# Fitting a minibinder to a Sphingomonas glycosyltransferase

How does a small protein cover a surface that mixes oily side chains, exposed loop backbone and positively charged arginines? This site on a Sphingomonas glycosyltransferase poses that problem for an 86-residue minibinder.

Target sequence: MIAQFDVNTIWRRKFGQALRRRHPDTLLFAPRPFGTRGALADEEGLIPVALPPGWATRASMLAMPMLGRRAKELAKSRGSSIDTAIFTSFHYLPLARRLCSDARILYYCSDDYRGYAGWGGAAAIAQEAHLCRIATLSIFVSAALRDRAIEEYGLDPATCIVAPNASEPRFADGSPKPPELAALPGPVFGTVGVFNDRIDFHFLDRLAGSEEVGSLALVGPLQDCPDPDGYIRRLRANPKVHWFGARPHDEIHAWMAGIDIAVIPYAPTRFNHFCSPMRLWDHLAIGQPIIATDACDQIARQAGVFVVAPGDALDRSIRSAKTAAEAGRHPHLESWDDRVASIAPWIG

Starting binder: MKSPENFEEFTEDQKETHKKFDEIYKRAEKILKEKGFDPENLPENKEARRVYFEALEKELENQGIKPEIVKEFVKEIKDFLKDELK

Modelled complex:
């Protein structure tokens, strides 16, 4: 049977439930610190496992044997054994080492982990390299991550694939537009997400300055980040720019679908270069036109996106996106079920 | 801040408990090293695990951690040690 050991985030749960849909006996372990019984929502198919606080860090040498034993005991009680083990963090290397003699190891790298605070040290990089070497398959959310890992870790390309983040059927189902967006002068350009130092606010300011843009809708929290060139201040002062703040997770698909032209305004950072943006796949599933910076390698390579490279005429891309919006939507759903299907040859 | 344990979904109380345990682990690792064991060998050295767990039990006293968490920690470790004896 298949086991996934770190089912603790929204995307890990989405991938895990897709695994369960294809392989109903899949074990989805959701580690918890001791004393947190019932802290996670009762989601069908998740198996809470109480572990010492720090189970993936300082307590890993204690916690990983405990998790491995619990997993083996549960599989045995169901008349089976774990023959495939899936990890989405290299911090689980100690458990992967315990299982690799009896199970295929799959490593699913979901971000540039070196860009996370405290994750980029030489010991952490060596731990990821070791996990990739013992893995039957290393899965990377982007080609940029895969190619870096092959080059830097000396991996066999035949053991490395790309499986981007994915969307859900509900994005393709045509949700009603929020009244707040319906009231805006069109065309409505918009960004849905967290506004922080990953965002190119200069790009947003240039969009808001175009006569071709009716409104710019910014949906999500604005984190306290530096504004040395004053672009955030300019956007706050612009009457075409509408800040909606944070929205409940279960409303996000309607806000994303309510935008005429999606804007993905990543700043040119190393972290953004390597990422697989879930919103890219959500906007493709909706089928609206997408205008984006070229900061993210996956976006820059994606067919059907109006990518604005340095030196490109922004107004030309704006007009092209408007024309595409008038022509109607062309939904293209790539789901978590599609991602699970893409790894099926290595699961058995 | 990202955490490999998905710390962002933790309450402030849970984050504080993690900090207390991190300090307890540091002190227990120091004791383990003083007794001649390498913490990196814990997965493969049963005697090192027993020494470490004894140090952890001692360090848990008077640390301001909720008693139910301490009880669960001690119980799960003892049950784990019983099952790992060969």
């Amino acid at each position: 049977m298949i086991a996934q050991f770190d089912v603790n985030t929204i995307w890990r749960r989405k991938f895990g439930q897709a695994l369960r849909r294809r392989h109903p006996d899949t074990l989805l372990f959701a580690p918890r610190p001791f004393g947190t019984r019932g802290a996670l929502a009762d989601e069908e198919g998740l198996i809470p496992v109480a572990l010492p606080p720090g189970w993936a860090t300082r307590a890993s040498m204690l916690a990983m044997p405990m998790l491995g034993r619990r997993a083996k005991e549960l599989a045995k009680s169901r008349g089976s054994s774990i023959d495939t083990a899936i990890f989405t963090s290299f911090h689980y290397l100690p458990l992967a080492r315990r299982l690799c003699s009896d199970a295929r190891i799959l490593y699913y790298c979901s971000d540039d982990y070196r860009g996370y605070a405290g994750w980029g040290g030489a010991a952490a990089i060596a731990q990821e390299a070791h996990l990739c070497r013992i893995a039957t398959l290393s899965i990377f959310v982007s080609a940029a991550l895969r190619d870096r890992a092959i080059e830097e870790y000396g991996l066999d390309p035949a053991t490395c694939i790309v499986a981007p983040n994915a969307s859900e059927p509900r994005f393709a189902d045509g949700s009603p537009k929020p009244p707040e967006l319906a009231a805006l002068p069109g065309p409505v350009f918009g960004t849905v997400g967290v506004f922080n130092d990953r965002i190119d606010f200069h790009f947003l300011d240039r969009l808001a300055g175009s006569e071709e843009v009716g409104s710019l809708a910014l949906v999500g929290p604005l984190q306290d980040c530096p504004d040395p060139d004053g672009y955030i201040r300019r956007l706050r002062a612009n009457p075409k720019v509408h800040w909606f703040g944070a929205r409940p997770h279960d409303e996000i698909h309607a806000w994303m679908a309510g935008i005429d032209i999606a804007v993905i305004p990543y700043a040119p950072t190393r972290f953004n270069h390597f990422c697989s943006p879930m919103r890219l796949w959500d906007h493709l599933a909706i089928g609206q036109p997408i205008i984006a910076t070229d900061a993210c390698d996956q976006i820059a390579r994606q067919a059907g996106v109006f990518v604005v490279a340095p030196g490109d005429a922004l107004d030309r891309s704006i007009r092209s996106a408007k024309t595409a919006a008038e022509a109607g939507r062309h939904p293209h759903l790539e789901s978590w079920d599609d991602r699970v299907a893409s790894i099926a040859p290595w699961i058995g | 801040m990202k955490s490999p344990e998905n710390f962002e979904e933790f309450t402030e109380d849970q984050k504080e408990t993690h900090k207390k345990f991190d300090e307890i682990y540091k002190r227990a690792e120091k004791i383990l090293k003083e007794k001649g064991f390498d913490p990196e060998n814990l997965p493969e050295n049963k005697e090192a695990r027993r020494v470490y767990f004894e140090a952890l039990e001692k360090e848990l006293e008077n640390q301001g951690i909720k008693p139910e968490i301490v009880k669960e920690f001690v119980k799960e470790i003892k049950d784990f040690l019983k099952d790992e004896l060969k």

All structures and binding outcomes here are predictions from a modelled interface, not measurements. Each round changes binder residues in the working design, the best so far, and is judged against it.

## Round 1: F21→R + E40→Q + E84→F

Binder F21 rests on target P53, while E40 grazes target M61 and E84 grazes target R69 and R98. What follows from replacing them?

The changes are predicted to impair binding severely. No reliable pose emerges, so the cause is uncertain, though a charge may suit the nonpolar proline poorly.

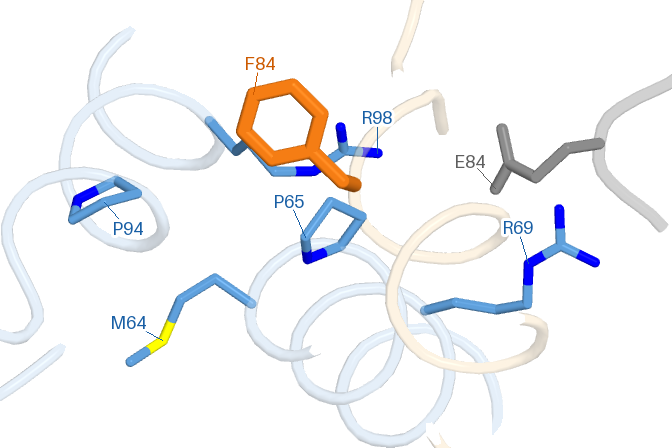
E84→F, overlaid on the earlier pose near target P65, R69 and R98, with the old side chain gray, the new orange and target residues blue. The close-ups each come from a single predicted structure, whose polar contacts are dashed; the discussion ignores those that don't recur across predictions.

## Round 2: E40→K + L56→R + E84→D

Binder E40, L56 and E84 only brush the target, at M61, L62 and R69/R98 respectively. How do these peripheral changes fare?

The modelled interface deteriorates. Binder R56 hydrogen-bonds to target R58's backbone, but K40 and D84 find no lasting partner. Added positive charge may be unwelcome on this arginine-rich surface.

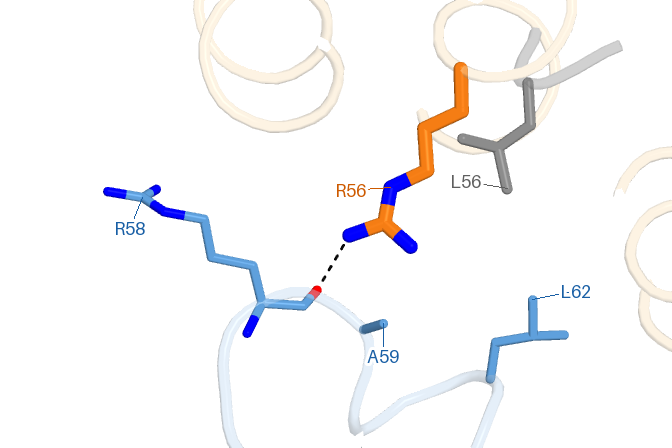
L56→R beside target R58, A59 and L62.

## Round 3: K2→L + Y25→V + F80→D

Binder K2 touches target Y116, and F80 covers target P65, M66 and R69. Binder Y25 lies against target P53, R58 and A59, hydrogen-bonding to the proline's backbone. What do smaller residues do?

The variant is a far poorer predicted binder, with no dependable placement. Losing two aromatic contacts is a plausible cause.

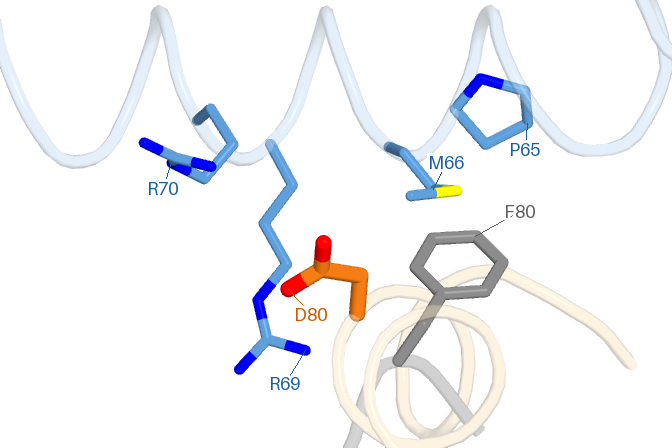
F80→D with target P65, M66 and R69.

## Round 4: I69→K + E84→R

Binder I69 sits on target F34, and E84 skims target R69 and R98. What if both turn positive?

Binding is less likely, by the model. Binder K69 only grazes target G35, and R84 lies near target R98. Lost packing and charge repulsion probably outweigh a new salt bridge from binder E76 to target R69.

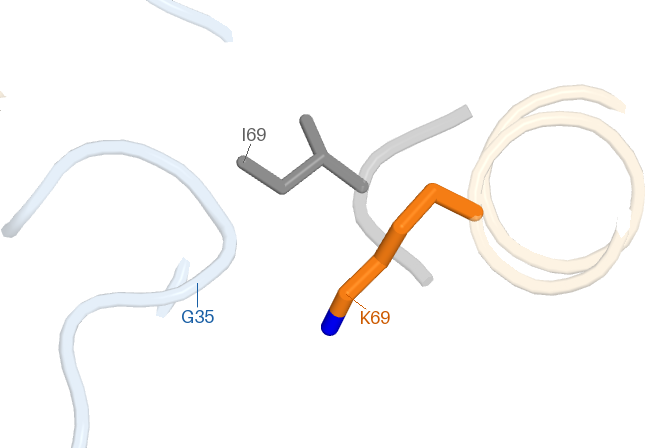
I69→K near target G35, with the old binder overlaid on the new pose.

## Round 5: P4→Y + E9→Q + D83→Y

Binder P4 nestles against target T57, H91 and W119, E9 brushes target N8 and T9, and D83 pairs with target R69. How does the site respond?

The modelled interface deteriorates. The binder shifts, and although Y83 meets target R69 and E73, Y4 and Q9 make no stable contact. Tyrosine may be too bulky for the proline's niche.

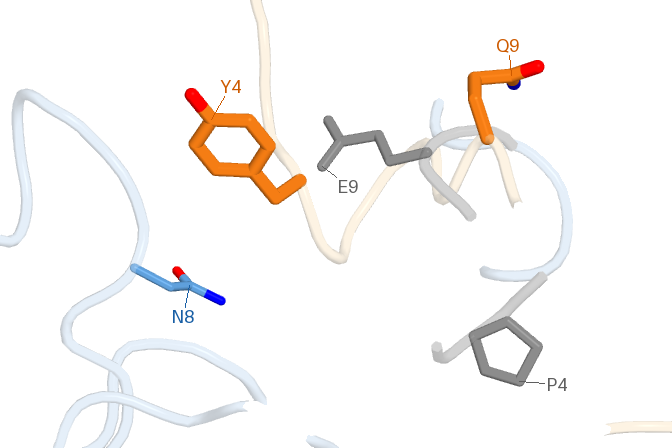
P4→Y + E9→Q near target N8, with the old binder overlaid on the new pose.

## Round 6: E5→D + N6→F + E29→D

Binder E5 hydrogen-bonds to the backbone of target W55 and A56, N6 contacts target N8, T9 and R12, and E29 pairs with target R58. What comes of shorter acids and a new ring?

They are predicted to diminish binding. Both aspartates preserve those bonds, whereas F6 disengages, making the lost asparagine the likeliest cause.

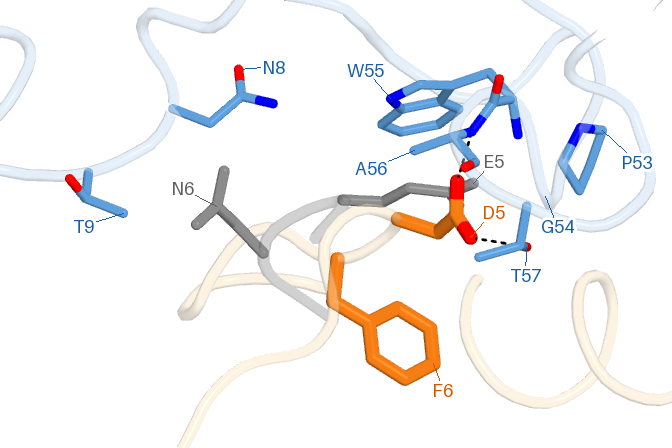
E5→D + N6→F with target N8, T9, W55 and A56.

## Round 7: E5→D + E72→Q + F73→M

Binder E5 holds the target's G54–A56 loop, E72 contacts target F34 and G35, and F73 covers target F34 and P52. How does this combination fare?

The modelled interface improves, and this becomes the working design. Binder D5 hydrogen-bonds to the backbone of target G54, W55 and A56, Q72 and M73 retain their packing, and E76 pairs with target R69. Aspartate may fit the loop better, though it also appears in round 6's setback and cannot take sole credit.

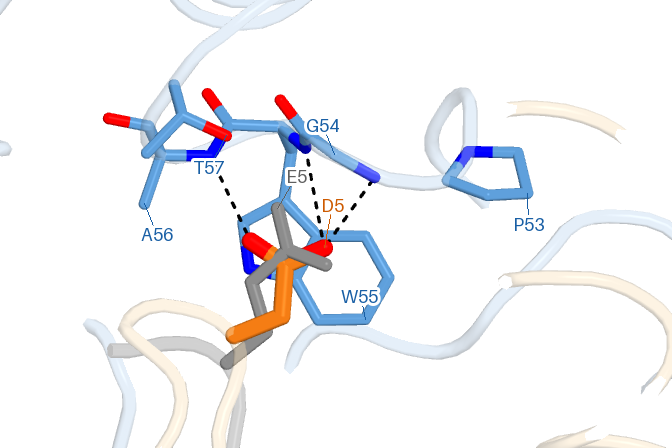
E5→D beside target G54, W55 and A56.

## Round 8: D22→M + F80→Y

Binder D22 forms a salt bridge with target R58, and F80 now leans on target L62. What does removing a charge and adding a hydroxyl do?

The pair is predicted to boost binding and is carried forward. Binder M22 only skims target P53, G54 and R58, while M73 and E76 join Y80 against target L62. Fuller coverage of that leucine may repay the lost bridge.

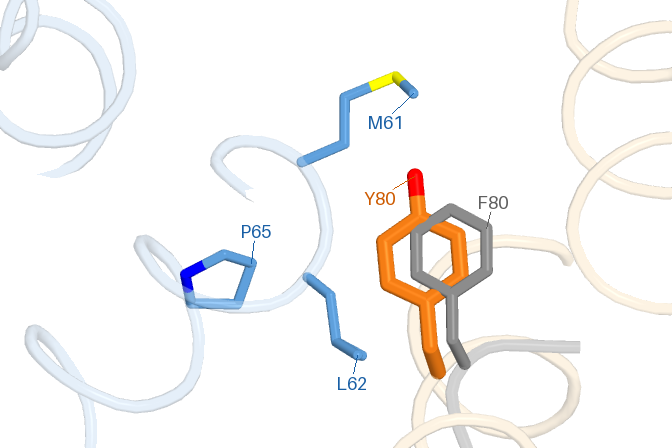
F80→Y with target M61, L62 and P65.

## Round 9: Q14→F + Q72→L + E84→R

Binder Q14 hydrogen-bonds to target T36, Q72 touches target F34, and E84 now pairs with target R98. What do two nonpolar residues and a charge reversal bring?

The modelled interface deteriorates sharply. In a shifted pose, binder F14 meets target P33 and T36, L72 stays on target F34, and R84 disengages. Packing apparently cannot replace the lost polar bonds.

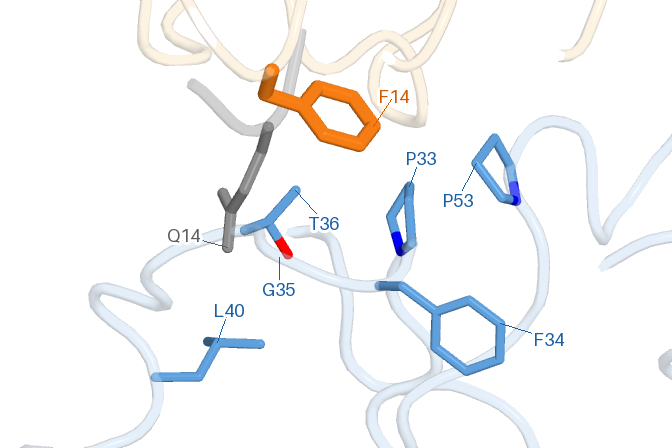
Q14→F near target P33, F34 and T36.

## Round 10: K2→L + Y25→M

Binder K2 now pairs with target D111 and hydrogen-bonds to target Y116, while Y25 bonds to target P53's backbone. What if both become nonpolar?

The model makes binding far less likely and gives no trustworthy pose. Neither new side chain can form those bonds, so either loss could be responsible.

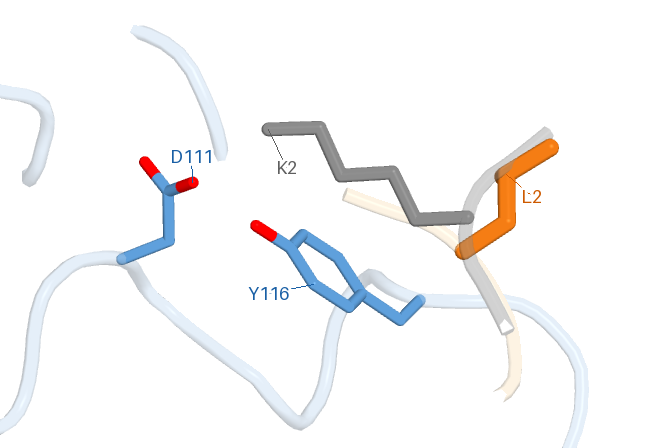
K2→L with target D111 and Y116.

## Round 11: D5→S + F10→L + Y25→M

Binder D5 grips the target's G54–A56 backbone, F10 touches target P33 and W55, and Y25 bonds to target P53. What happens when they change together?

Predicted binding falls steeply. The pose moves: binder S5 merely brushes the loop, L10 loses target W55, and M25 keeps its packing without the hydrogen bond. A looser hold on this loop is the probable reason.

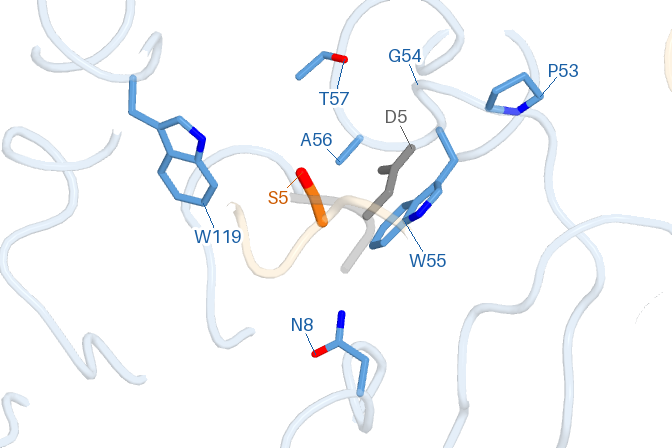
D5→S beside target G54, W55 and A56.

## Round 12: I69→S + E76→L

Binder I69 covers target F34 and G35, while E76 touches target L62 and M66 and pairs with target R69. How does exchanging their polarity work out?

It is predicted to impair binding. Binder S69 hydrogen-bonds to target G35's backbone, and L76 meets target F34, P52 and M66. These gains may not cover the lost salt bridge and isoleucine packing.

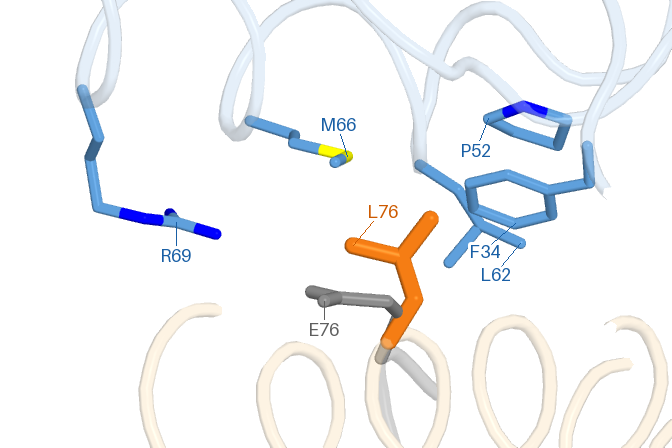
E76→L among target F34, P52, M66 and R69.

## Round 13: P4→Y + F10→H + E68→M

Binder P4 contacts target T57, H91 and W119, F10 contacts target P33 and W55, and E68 has no regular partner. What results?

The variant is a poorer predicted binder. Its pose shifts, and Y4 reaches target M278 while H10 and M68 sit unengaged. As in round 5, tyrosine may displace the binder's N-terminal loop.

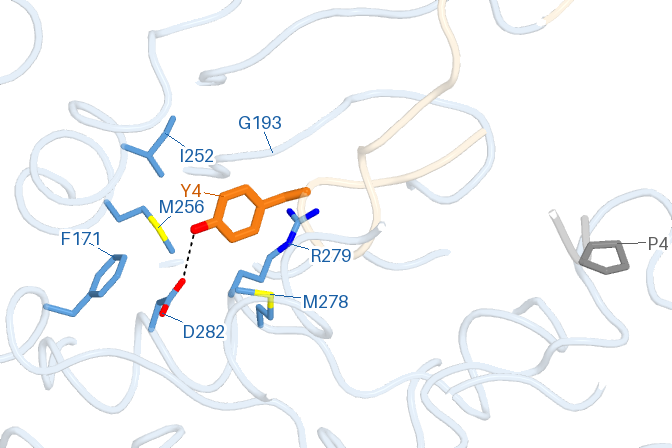
P4→Y near target M278, R279 and D282, with the old binder overlaid on the new pose.

## Round 14: N6→D + F53→Q

Binder N6 touches target N8, and F53 lies across target M61 and L62. What does greater polarity do?

It is predicted to diminish binding greatly. Binder D6 gains a salt bridge to target R12, but Q53 loses contact. Removing a ring from the hydrophobic patch is a likely cost, though neither change is tested alone.

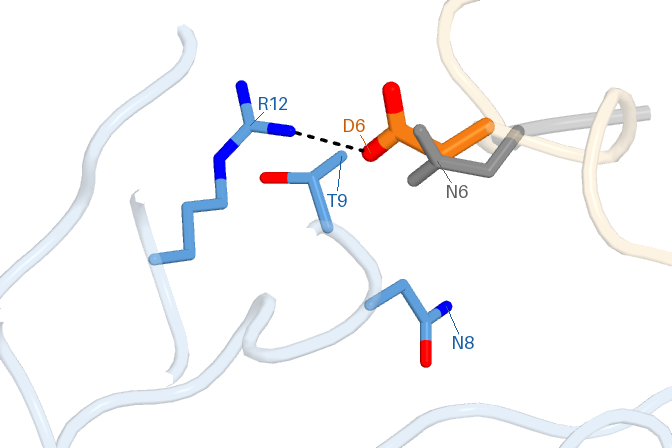
N6→D with target N8, T9 and R12.

## Round 15: F10→V + E29→Y + E76→Y

Binder F10 rests on target P33 and W55, while E29 and E76 pair with target R58 and R69 respectively. How does redistributing aromatic rings fare?

The modelled interface deteriorates. In a shifted pose, binder Y76 packs broadly and bonds to target A50's backbone, but V10 detaches and Y29 only grazes target R58. The lost ring and salt bridges may matter more than the gains.

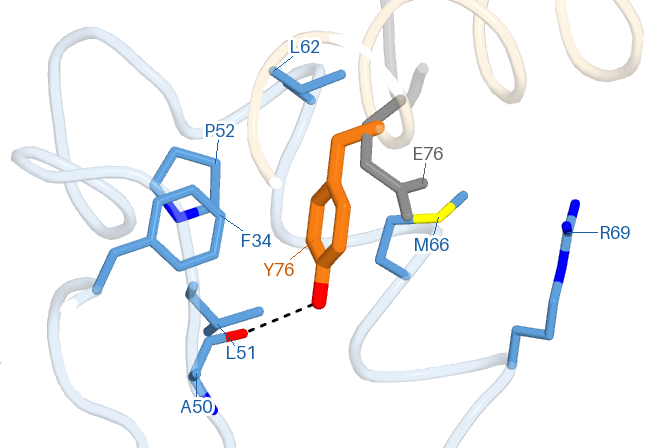
E76→Y among target F34, A50, P52 and L62.

## Round 16: F21→M + L42→A + D83→E

Binder F21 touches target P53, L42 touches target M61, and D83 now lacks a steady partner. What do changes that conserve chemical character achieve?

They yield a better predicted binder and are kept. Binder M21 and A42 retain their partners and E83 stays free, while M22 settles on target R58 and P43 on target M61. Repacking may help, but the contacts offer no clear explanation.

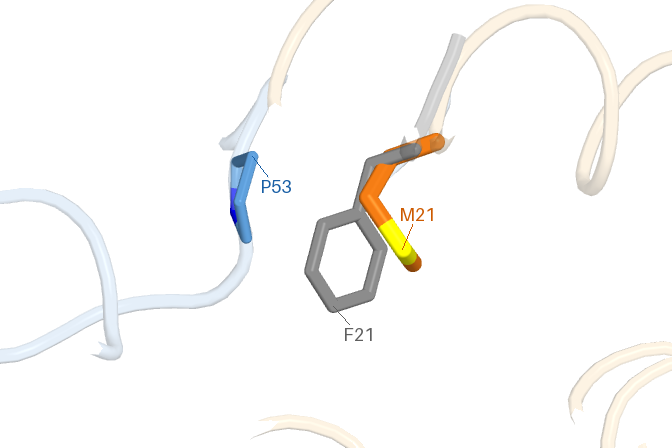
F21→M beside target P53.

## What the target asks of a binder

The best design combines rounds 7, 8 and 16 and is a far better predicted binder than the start.

Final sequence: MKSPDNFEEFTEDQKETHKKMMEIYKRAEKILKEKGFDPENAPENKEARRVYFEALEKELENQGIKPEIVKQMVKEIKDYLKEELK

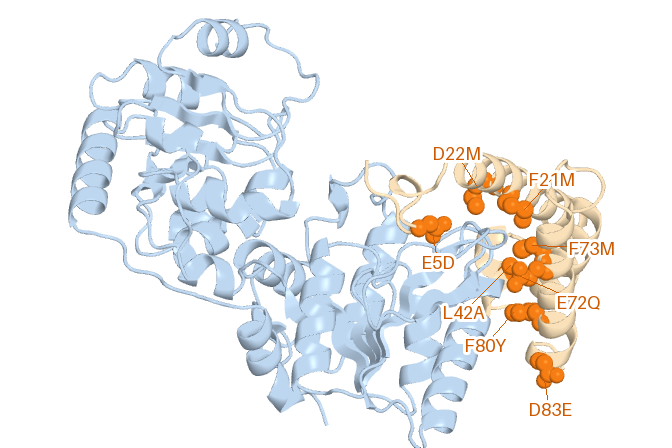
The final complex, with the target pale blue, the binder pale orange and side chains that differ from the start as orange spheres.

Because changes always come in groups, individual preferences are inferences. The predictions favor hydrogen bonds to the target's P53–A56 backbone, supplied by binder D5 and Y25. Nearby, they favor a binder with compact P4, aromatic F10, and neutral amides at N6 and Q14.

Nonpolar patches appear to want matching cover: binder F53 on target M61 and L62, binder Y80 on target L62 and P65, and binder I69 and M73 on target F34. Methionine suits binder positions 21 and 22, and alanine suffices at 42.

The favored charge pairs join binder K2 to target D111, binder E29 to target R58, and binder E84 to target R69 and R98. Glutamate is also preferred at binder 76, although it ends up packing without a salt bridge.

The predictions disfavor combinations that put positive charge at binder 21, 69 or 84, place tyrosine at 4, or strip the ring from 10, 25, 53 or 80. An added contact is worth weighing against every contact it displaces.